Changing a minibinder against a C. elegans C-type lectin domain protein

The target was a C-type lectin domain-containing protein from Caenorhabditis elegans.

Target sequence: MLLLLAVSLLGTVTCQTCETGWSVQGLRASGFWCVKVFLGTYTQPQAQAQCEAVGATLSGIQSANDAQVFQSLGLAALGGQSGSFWIGARRRAACQTQRITADCTAQNSFEWTDDTVTGTDGFVWNDKQPDNSDLNSGCAVLLASGPPVQWGNGMWAGAKLDDHVCDFVDKTPANPRRIRGYICGKRSN

Starting binder sequence: MSDRDRFVADFRDAVRRAKDAGASDALIDEAMRVLHEFVEFDDDAYLPALDRLKKELEDVIEAA

Folding the sequences together gives this model.
């Protein structure tokens, strides 16, 4: 009986929560990270500006588990259809015109623009990525797809990344990897 | 740099310059899409369309 009163008092201690419409991604150094998927046909810099307009930034990815969460949110936003989403990563300046080399590896070619991510565990690339096939793929996208999809010369798995041209407005309806939106993140309230 | 890499770089430069010269959004979007598909599919069947689009981009640049 007396212990139940102590539990009631603990019920007034607020847990960090995300605002309505945002999902708890996980912990960052500053507390819970809250994320939301947005639909829209933008370049990566335009998508960044959209996130900033709502007090957020394009979200980085702390781990493979985070990438799975982003895929689930993306699929929900797309009604189960496949598509790609801009994320908060940029190719390092030294690697901008490099394919994969000893100095520009899959794990070090990009850096997070989200200042809350640590390390490189979130760089879960699709097969052979980030290959910089056009020597101009300075940004990154995450694929949301239940089954893998075929496009071009590759098979593409969901919850994995690809490099991409930053200044690209994707209006390719036949592409199952079409860039359909972006993922914003911000600290919990 | 391979001949393909040089072609892609030259085409991308033409897109940037045509955009700066006031090319329509429709032309820029088509050029970027066809170039992106060429790179992804690695298929020379795209080259006739790319050659035509490059000329259209260059015409806009020259008219400015």
């Amino acid at each position: 009986m007396l212990l139940l009163l102590a539990v009631s008092l603990l019920g007034t201690v607020t847990c960090q929560t995300c605002e309505t419409g945002w999902s708890v991604q996980g912990l960052r150094a500053s507390g819970f990270w809250c994320v939301k998927v947005f639909l829209g046909t933008y370049t990566q810099p335009q998508a960044q500006a959209q996130c900033e307009a709502v007090g957020a930034t394009l979200s980085g990815i702390q781990s493979a588990n985070d990438a799975q969460v982003f895929q689930s949110l993306g699929l929900a936003a797309l009604g189960g259809q496949s598509g790609s989403f801009w994320i908060g990563a940029r190719r390092r300046a030294a690697c901008q015109t490099q394919r994969i080399t000893a100095d520009c590896t899959a794990q070090n070619s990009f850096e997070w623009t989200d200042d809350t991510v640590t390390g490189t565990d979130g760089f879960v690339w699709n097969d052979k990525q980030p290959d910089n096939s056009d020597l101009n793929s300075g940004c990154a996208v995450l694929l949301a797809s239940g089954p893998p999809v075929q496009w071009g010369n590759g098979m593409w798995a969901g919850a994995k990344l690809d490099d991409h041209v930053c200044d690209f407005v994707d209006k390719t309806p036949a592409n199952p990897r079409r860039i359909r939106g972006y993922i914003c993140g911000k600290r919990s309230n | 740099m391979s001949d393909r890499d040089r072609f892609v770089a030259d085409f991308r430069d033409a897109v940037r310059r045509a955009k700066d010269a006031g090319a329509s959004d429709a032309l820029i979007d088509e050029a970027m899409r066809v170039l992106h598909e060429f790179v992804e599919f690695d298929d020379d069947a795209y080259l006739p369309a790319l050659d035509r689009l490059k000329k259209e981009l260059e015409d806009v640049i020259e008219a400015a």

Every structure and every shift in binding described here was computed, and none was measured.

The first variant combined V8→I, R12→N and H36→Y. On the binder's first helix, V8 grazed the target's D134, while R12 hydrogen-bonded to the D134 backbone and lay against N136. On the second helix, H36 hydrogen-bonded to the target's H164 and touched F168. These changes were predicted to impair engagement severely. The variant could not be placed reliably, and no single change could be blamed. The starting design remained the baseline.

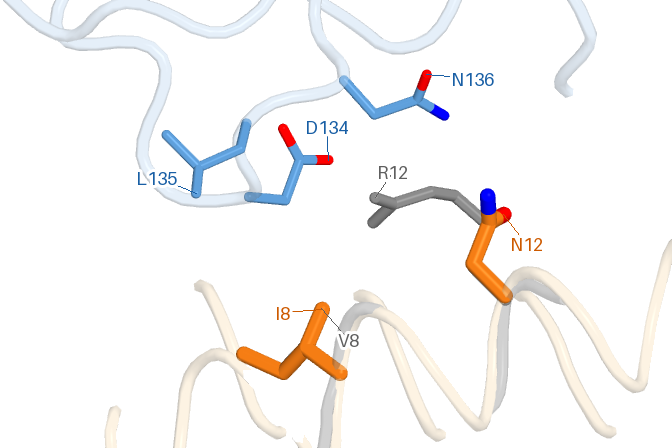
R12→N and V8→I overlaid on the earlier pose near target D134, L135 and N136, with old side chains gray, new ones orange and target residues blue. Throughout, dashed lines are the polar contacts of just the one model drawn; the text goes by what most predictions agree on, which may be fewer bonds.

E37→L replaced a second-helix glutamate that only brushed the target's T172. With it, the target was engaged far worse than by the baseline in the prediction. No dependable pose emerged, which so faint a contact did not explain.

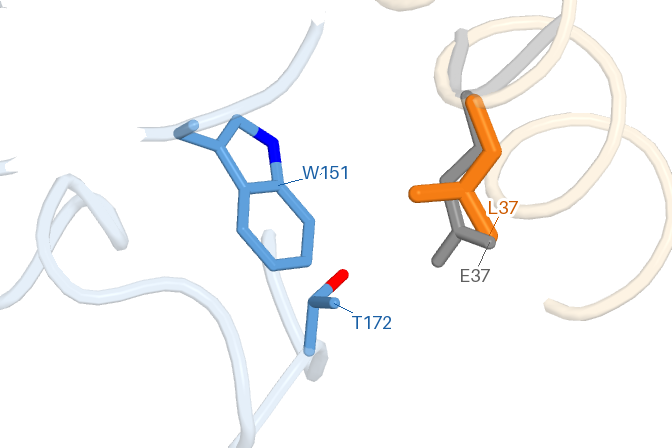
E37→L overlaid on the earlier pose near target W151 and T172.

D29→Y, E40→A and F41→V all fell on the second helix. D29 formed a salt bridge with the target's K171. E40 had a salt bridge to R177 and hydrogen bonds to W151 and the N153 backbone, and F41 rested against W151 and G152. Predicted binding fell steeply, leaving the pose uncertain. Losing both salt bridges and an aromatic ring together was a plausible cause.

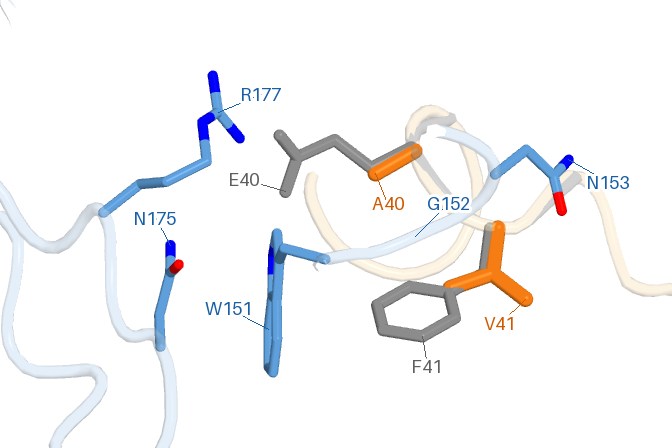
E40→A and F41→V overlaid on the earlier pose near target W151, G152, N153 and R177.

V39→T altered a second-helix valine that sat against the target's S133 and D134. The binder appeared in the model to bind less tightly, and its position was unresolved. Threonine is about the size of valine, so the trouble was probably the hydroxyl that replaced a methyl group.

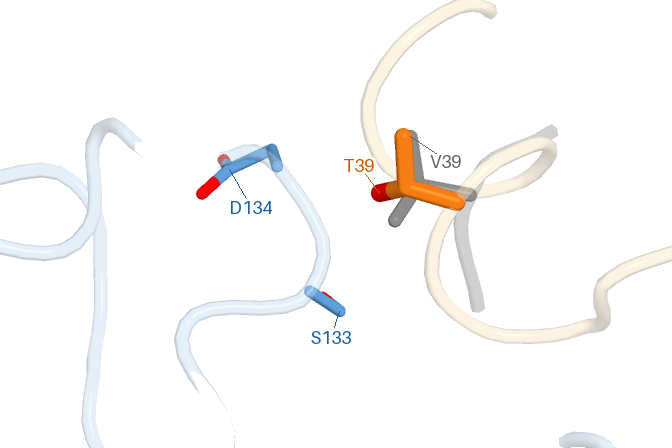
V39→T beside target S133 and D134.

E40→D shortened the binder side chain that reached the target's W151 and R177. It made for a far worse predicted binder, without a trustworthy pose. Since the charge was preserved, glutamate's extra length likely mattered.

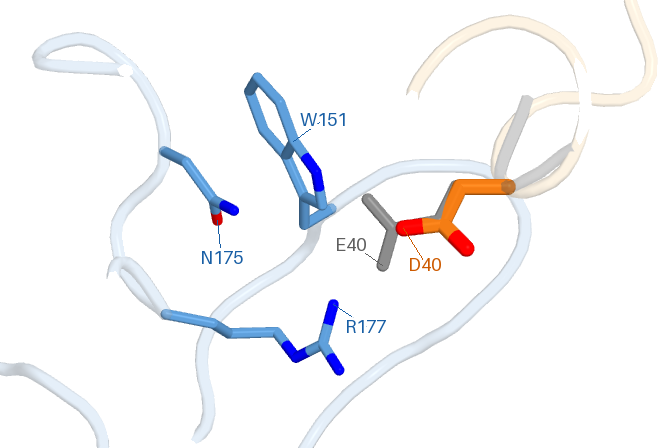
E40→D overlaid on the earlier pose near target W151, N175 and R177.

Next came D29→P, R33→E and D42→E. D29 paired with the target's K171, R33 leaned on T172, and D42, in a binder loop, skimmed N153. Engagement was expected to be badly impaired, and no convincing complex formed. Proline could both remove the salt bridge and strain the helix, but its effect was not separable from the others.

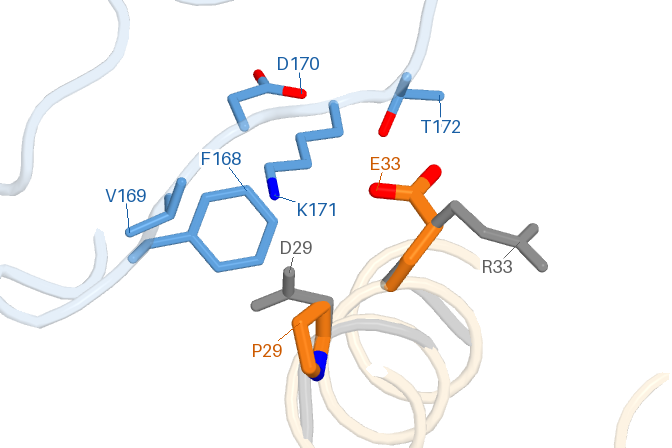
R33→E and D29→P overlaid on the earlier pose near target F168, K171 and T172.

H36→Y was then tried alone, replacing the histidine that met the target's H164 and F168. The target was predicted to be engaged far better than by the baseline. Y36 still touched both residues, added contact with W151, and traded the hydrogen bond to H164 for bonds to W151 and N175. The larger ring and its hydroxyl probably filled this aromatic site more fully. That seemed to outweigh the loss of the binder's K19 salt bridge to target D167 and of E40's hydrogen bond to W151. This variant became the baseline.

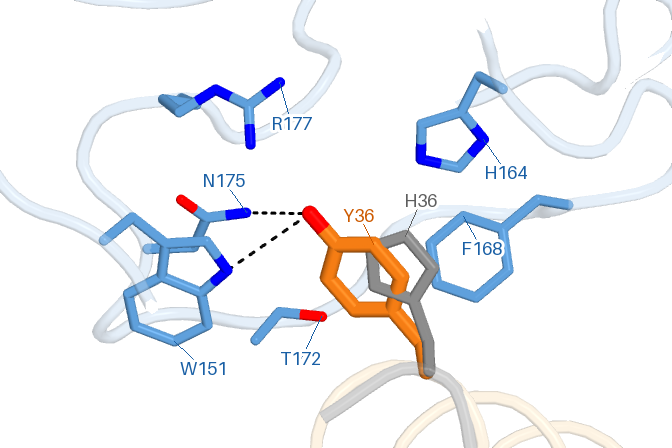
H36→Y among target W151, H164, F168 and N175.

R33→E was paired with the reversal Y36→H. R33 lay against the target's T172, and Y36 spanned W151, H164 and F168. Computed binding fell sharply. E33 gained a hydrogen bond to T172, but H36 no longer reached W151 or N175, and the binder's F41 lost its backbone hydrogen bond to target N153. Removing the tyrosine was the likely cause, although E33 may have contributed.

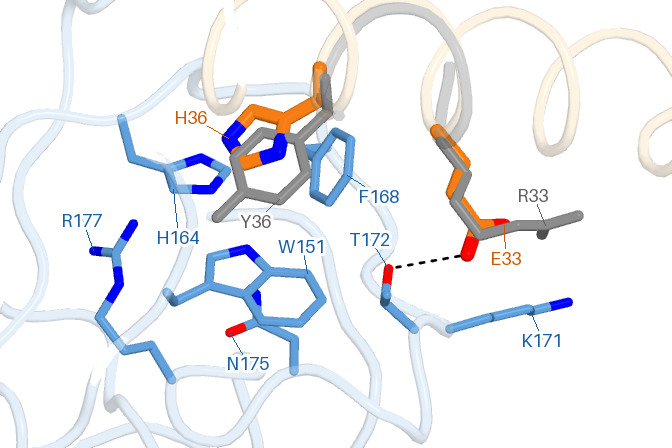
Y36→H and R33→E near target W151, H164, F168 and T172.

Another variant carried D5→E, V8→F and E40→Q. On the first helix, D5 formed a salt bridge with the target's R99 and touched L135, and V8 lightly met D134. E40 paired with R177. The binder appeared to bind far less tightly in the model, which gave no reliable placement. Glutamine could not keep E40's salt bridge, though a longer residue 5 or a bulky residue 8 might also have interfered.

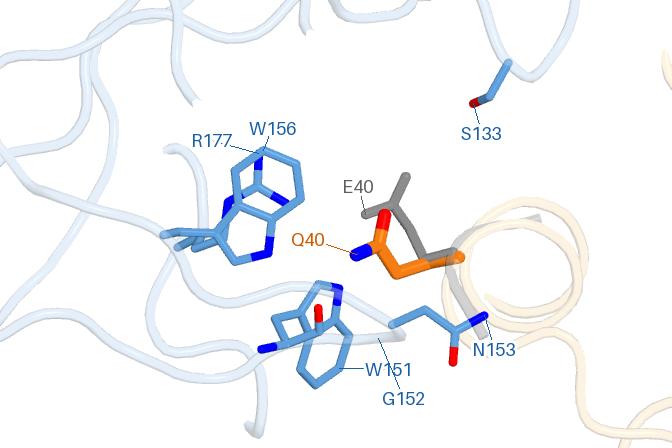
E40→Q overlaid on the earlier pose near target W151, N153 and R177.

E37→D and E40→V changed one glutamate at the fringe of the target's W151 and T172 and another that held W151 and R177. They made for a much worse predicted binder with an undetermined pose. Valine lacks both the reach and the charge to meet R177, which may have accounted for it.

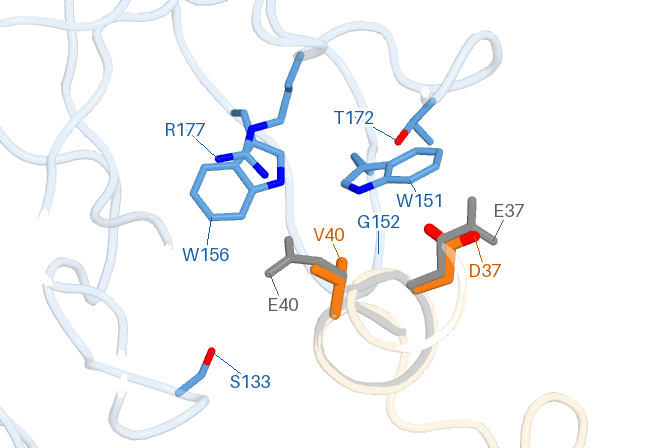
E40→V and E37→D overlaid on the earlier pose near target W151, T172 and R177.

A9→L, R12→N and M32→Q came together. A9, on the first helix, had no stable contact. R12 met the target's D134 backbone and N136, and M32, on the second helix, lay against F168. Engagement was predicted to be enhanced. N12 and Q32 kept their predecessors' contacts, L9 reached the target's L135, and the binder's V8 settled against D134. Added hydrophobic contact and a more compact residue 12 may both have helped, but this variant could not apportion credit. All three changes entered the baseline.

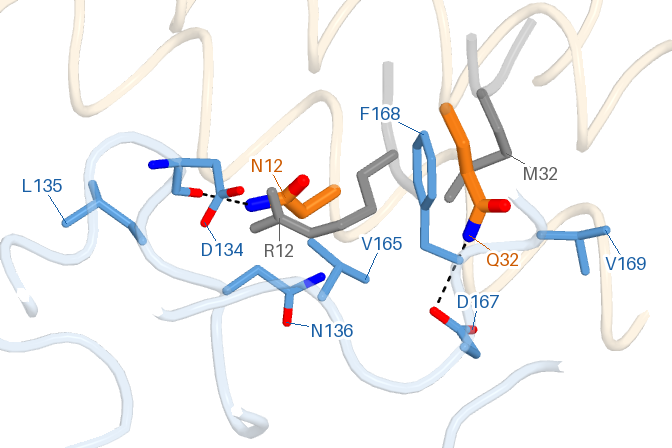
R12→N and M32→Q near target D134, N136 and F168.

V8→I and D29→E each added a carbon, one to the binder residue against the target's D134 and the other to the partner of K171. The target was engaged better than by the baseline, according to the prediction. I8 now also touched L135, and E29 kept the salt bridge while reaching V169. Either extension could have improved the fit, and both were carried forward. The baseline now held all three changes from the first variant, showing how much their effect depended on the surrounding sequence.

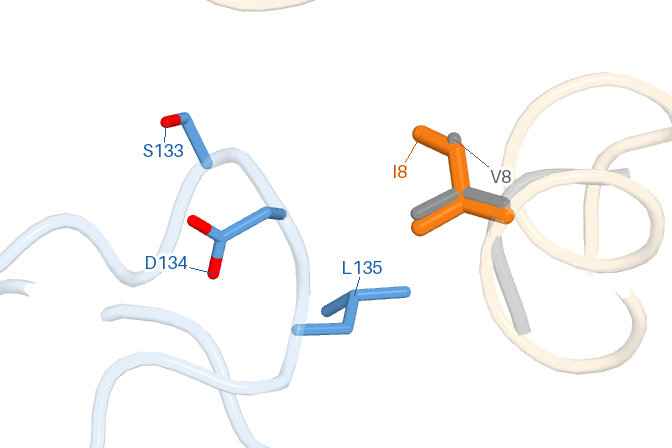
V8→I beside target S133, D134 and L135.

V39→T was retried on this baseline, where the valine still lay against the target's S133 and D134. Predicted binding fell a long way. The binder shifted, and T39 made a backbone hydrogen bond to the target's G21 instead. The binder's L9, E29 and Y36 lost their respective contacts with target T97, K171 and H164. As before, the original site seemed to prefer a nonpolar side chain.

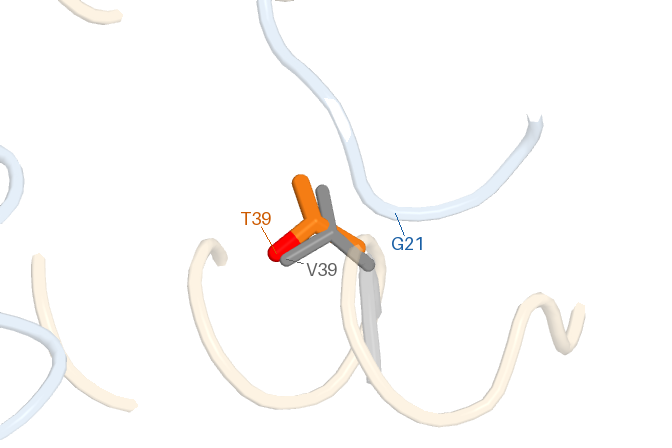
V39→T near target G21, with the old binder overlaid on the new pose.

D5→T replaced the aspartate that paired with the target's R99 and touched L135. The binder appeared to bind far less tightly in the computed complex. T5 hardly met either residue, and the binder's L9 came away from target T97. The salt bridge had probably anchored this end of the first helix.

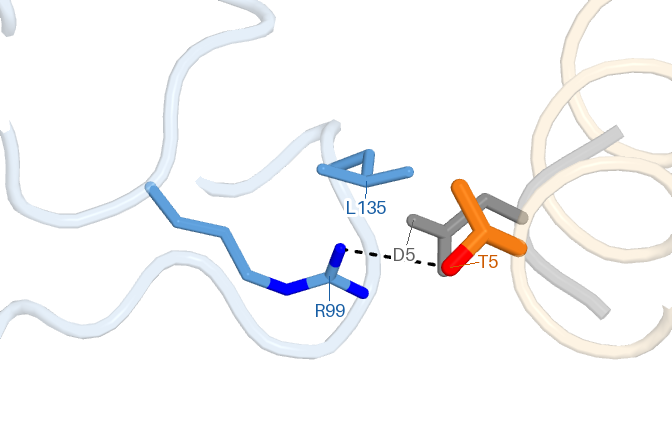
D5→T beside target R99 and L135.

N12→R restored arginine where asparagine hydrogen-bonded to the target's D134 backbone and touched N136. It made for a far worse predicted binder. R12 bonded to the L135 backbone instead, while the binder's I8 and L9 lost contact with target L135 and T97, respectively. The long side chain likely kept the helix from seating closely, suggesting that asparagine had contributed to the earlier gain.

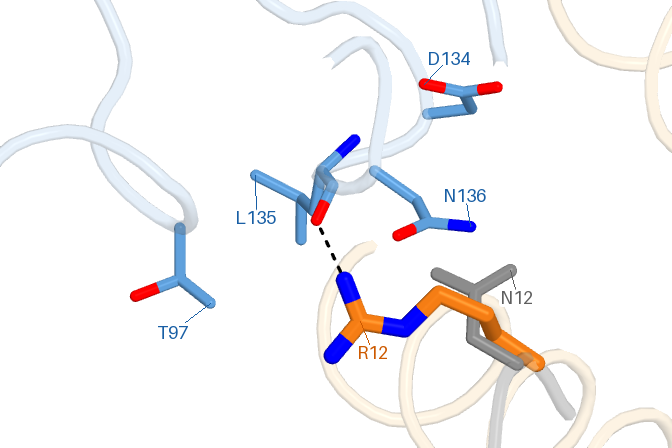
N12→R near target T97, D134, L135 and N136.

I8→T, L9→F and N12→H reworked the first helix. I8 touched the target's D134 and L135, L9 touched T97 and L135, and N12 met D134 and N136. Engagement was expected to be greatly impaired. H12 hydrogen-bonded to D134 and N136, but T8 lost L135, F9 only skimmed its partners, and the binder's E29 lost its salt bridge to target K171. The new hydrogen bonding apparently could not offset poorer hydrophobic packing.

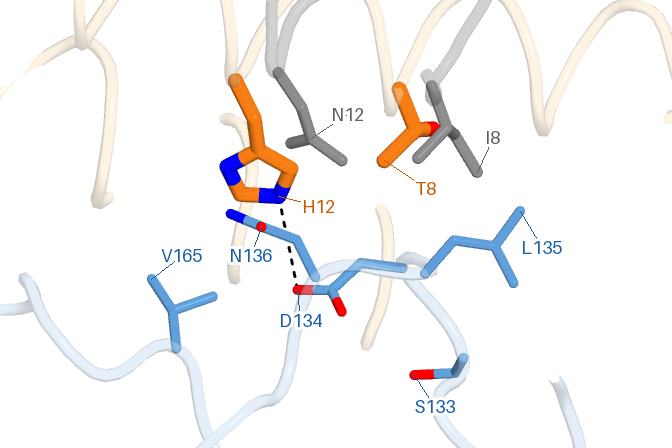
N12→H and I8→T near target D134, L135 and N136.

Q32→E and E40→G altered the binder residues lying against the target's F168 and against W151 and R177, respectively. In the prediction, the target was engaged far worse than by the baseline, and no pose could be trusted. Glycine removed the side chain that paired with R177, and a new negative charge beside F168 may have added to the cost.

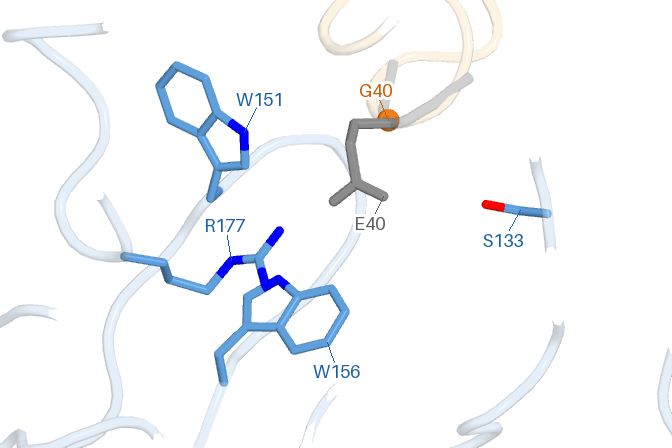
E40→G near target S133, W151, W156 and R177.

The best design carried V8→I, A9→L, R12→N, D29→E, M32→Q and H36→Y. It was predicted to bind far better than the start, with a confidently modelled interface in which Y36 also hydrogen-bonded to the target's R177 and the binder's K19 again paired with target D167.

Final binder sequence: MSDRDRFILDFNDAVRRAKDAGASDALIEEAQRVLYEFVEFDDDAYLPALDRLKKELEDVIEAA

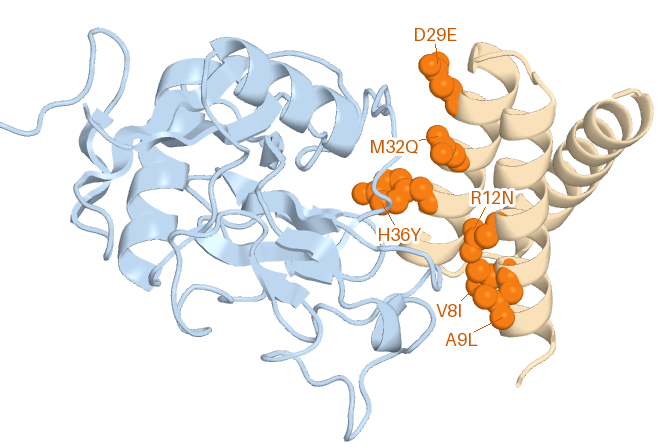
The final complex, with the target pale blue, the binder pale orange and side chains that differ from the start shown as orange spheres.

On the binder's second helix, the predictions favored tyrosine at 36, filling the space among the target's W151, H164 and F168. They favored nonpolar valine at 39 against S133 and D134, and full-length glutamate at 40 to reach R177. Glutamate at 29 facing K171, glutamine at 32 beside F168 and phenylalanine at 41 against W151 completed this face, though none was tested alone.

On the first helix, they favored aspartate at 5 for the target's R99, aliphatic side chains at 8 and 9 around L135, and compact asparagine at 12 against the D134 backbone. They argued against threonine at 5 or 39, leucine at 37, and arginine at 12 once I8 and L9 were present. Every variant that replaced E40 was also predicted to bind far worse, even the one that kept its charge.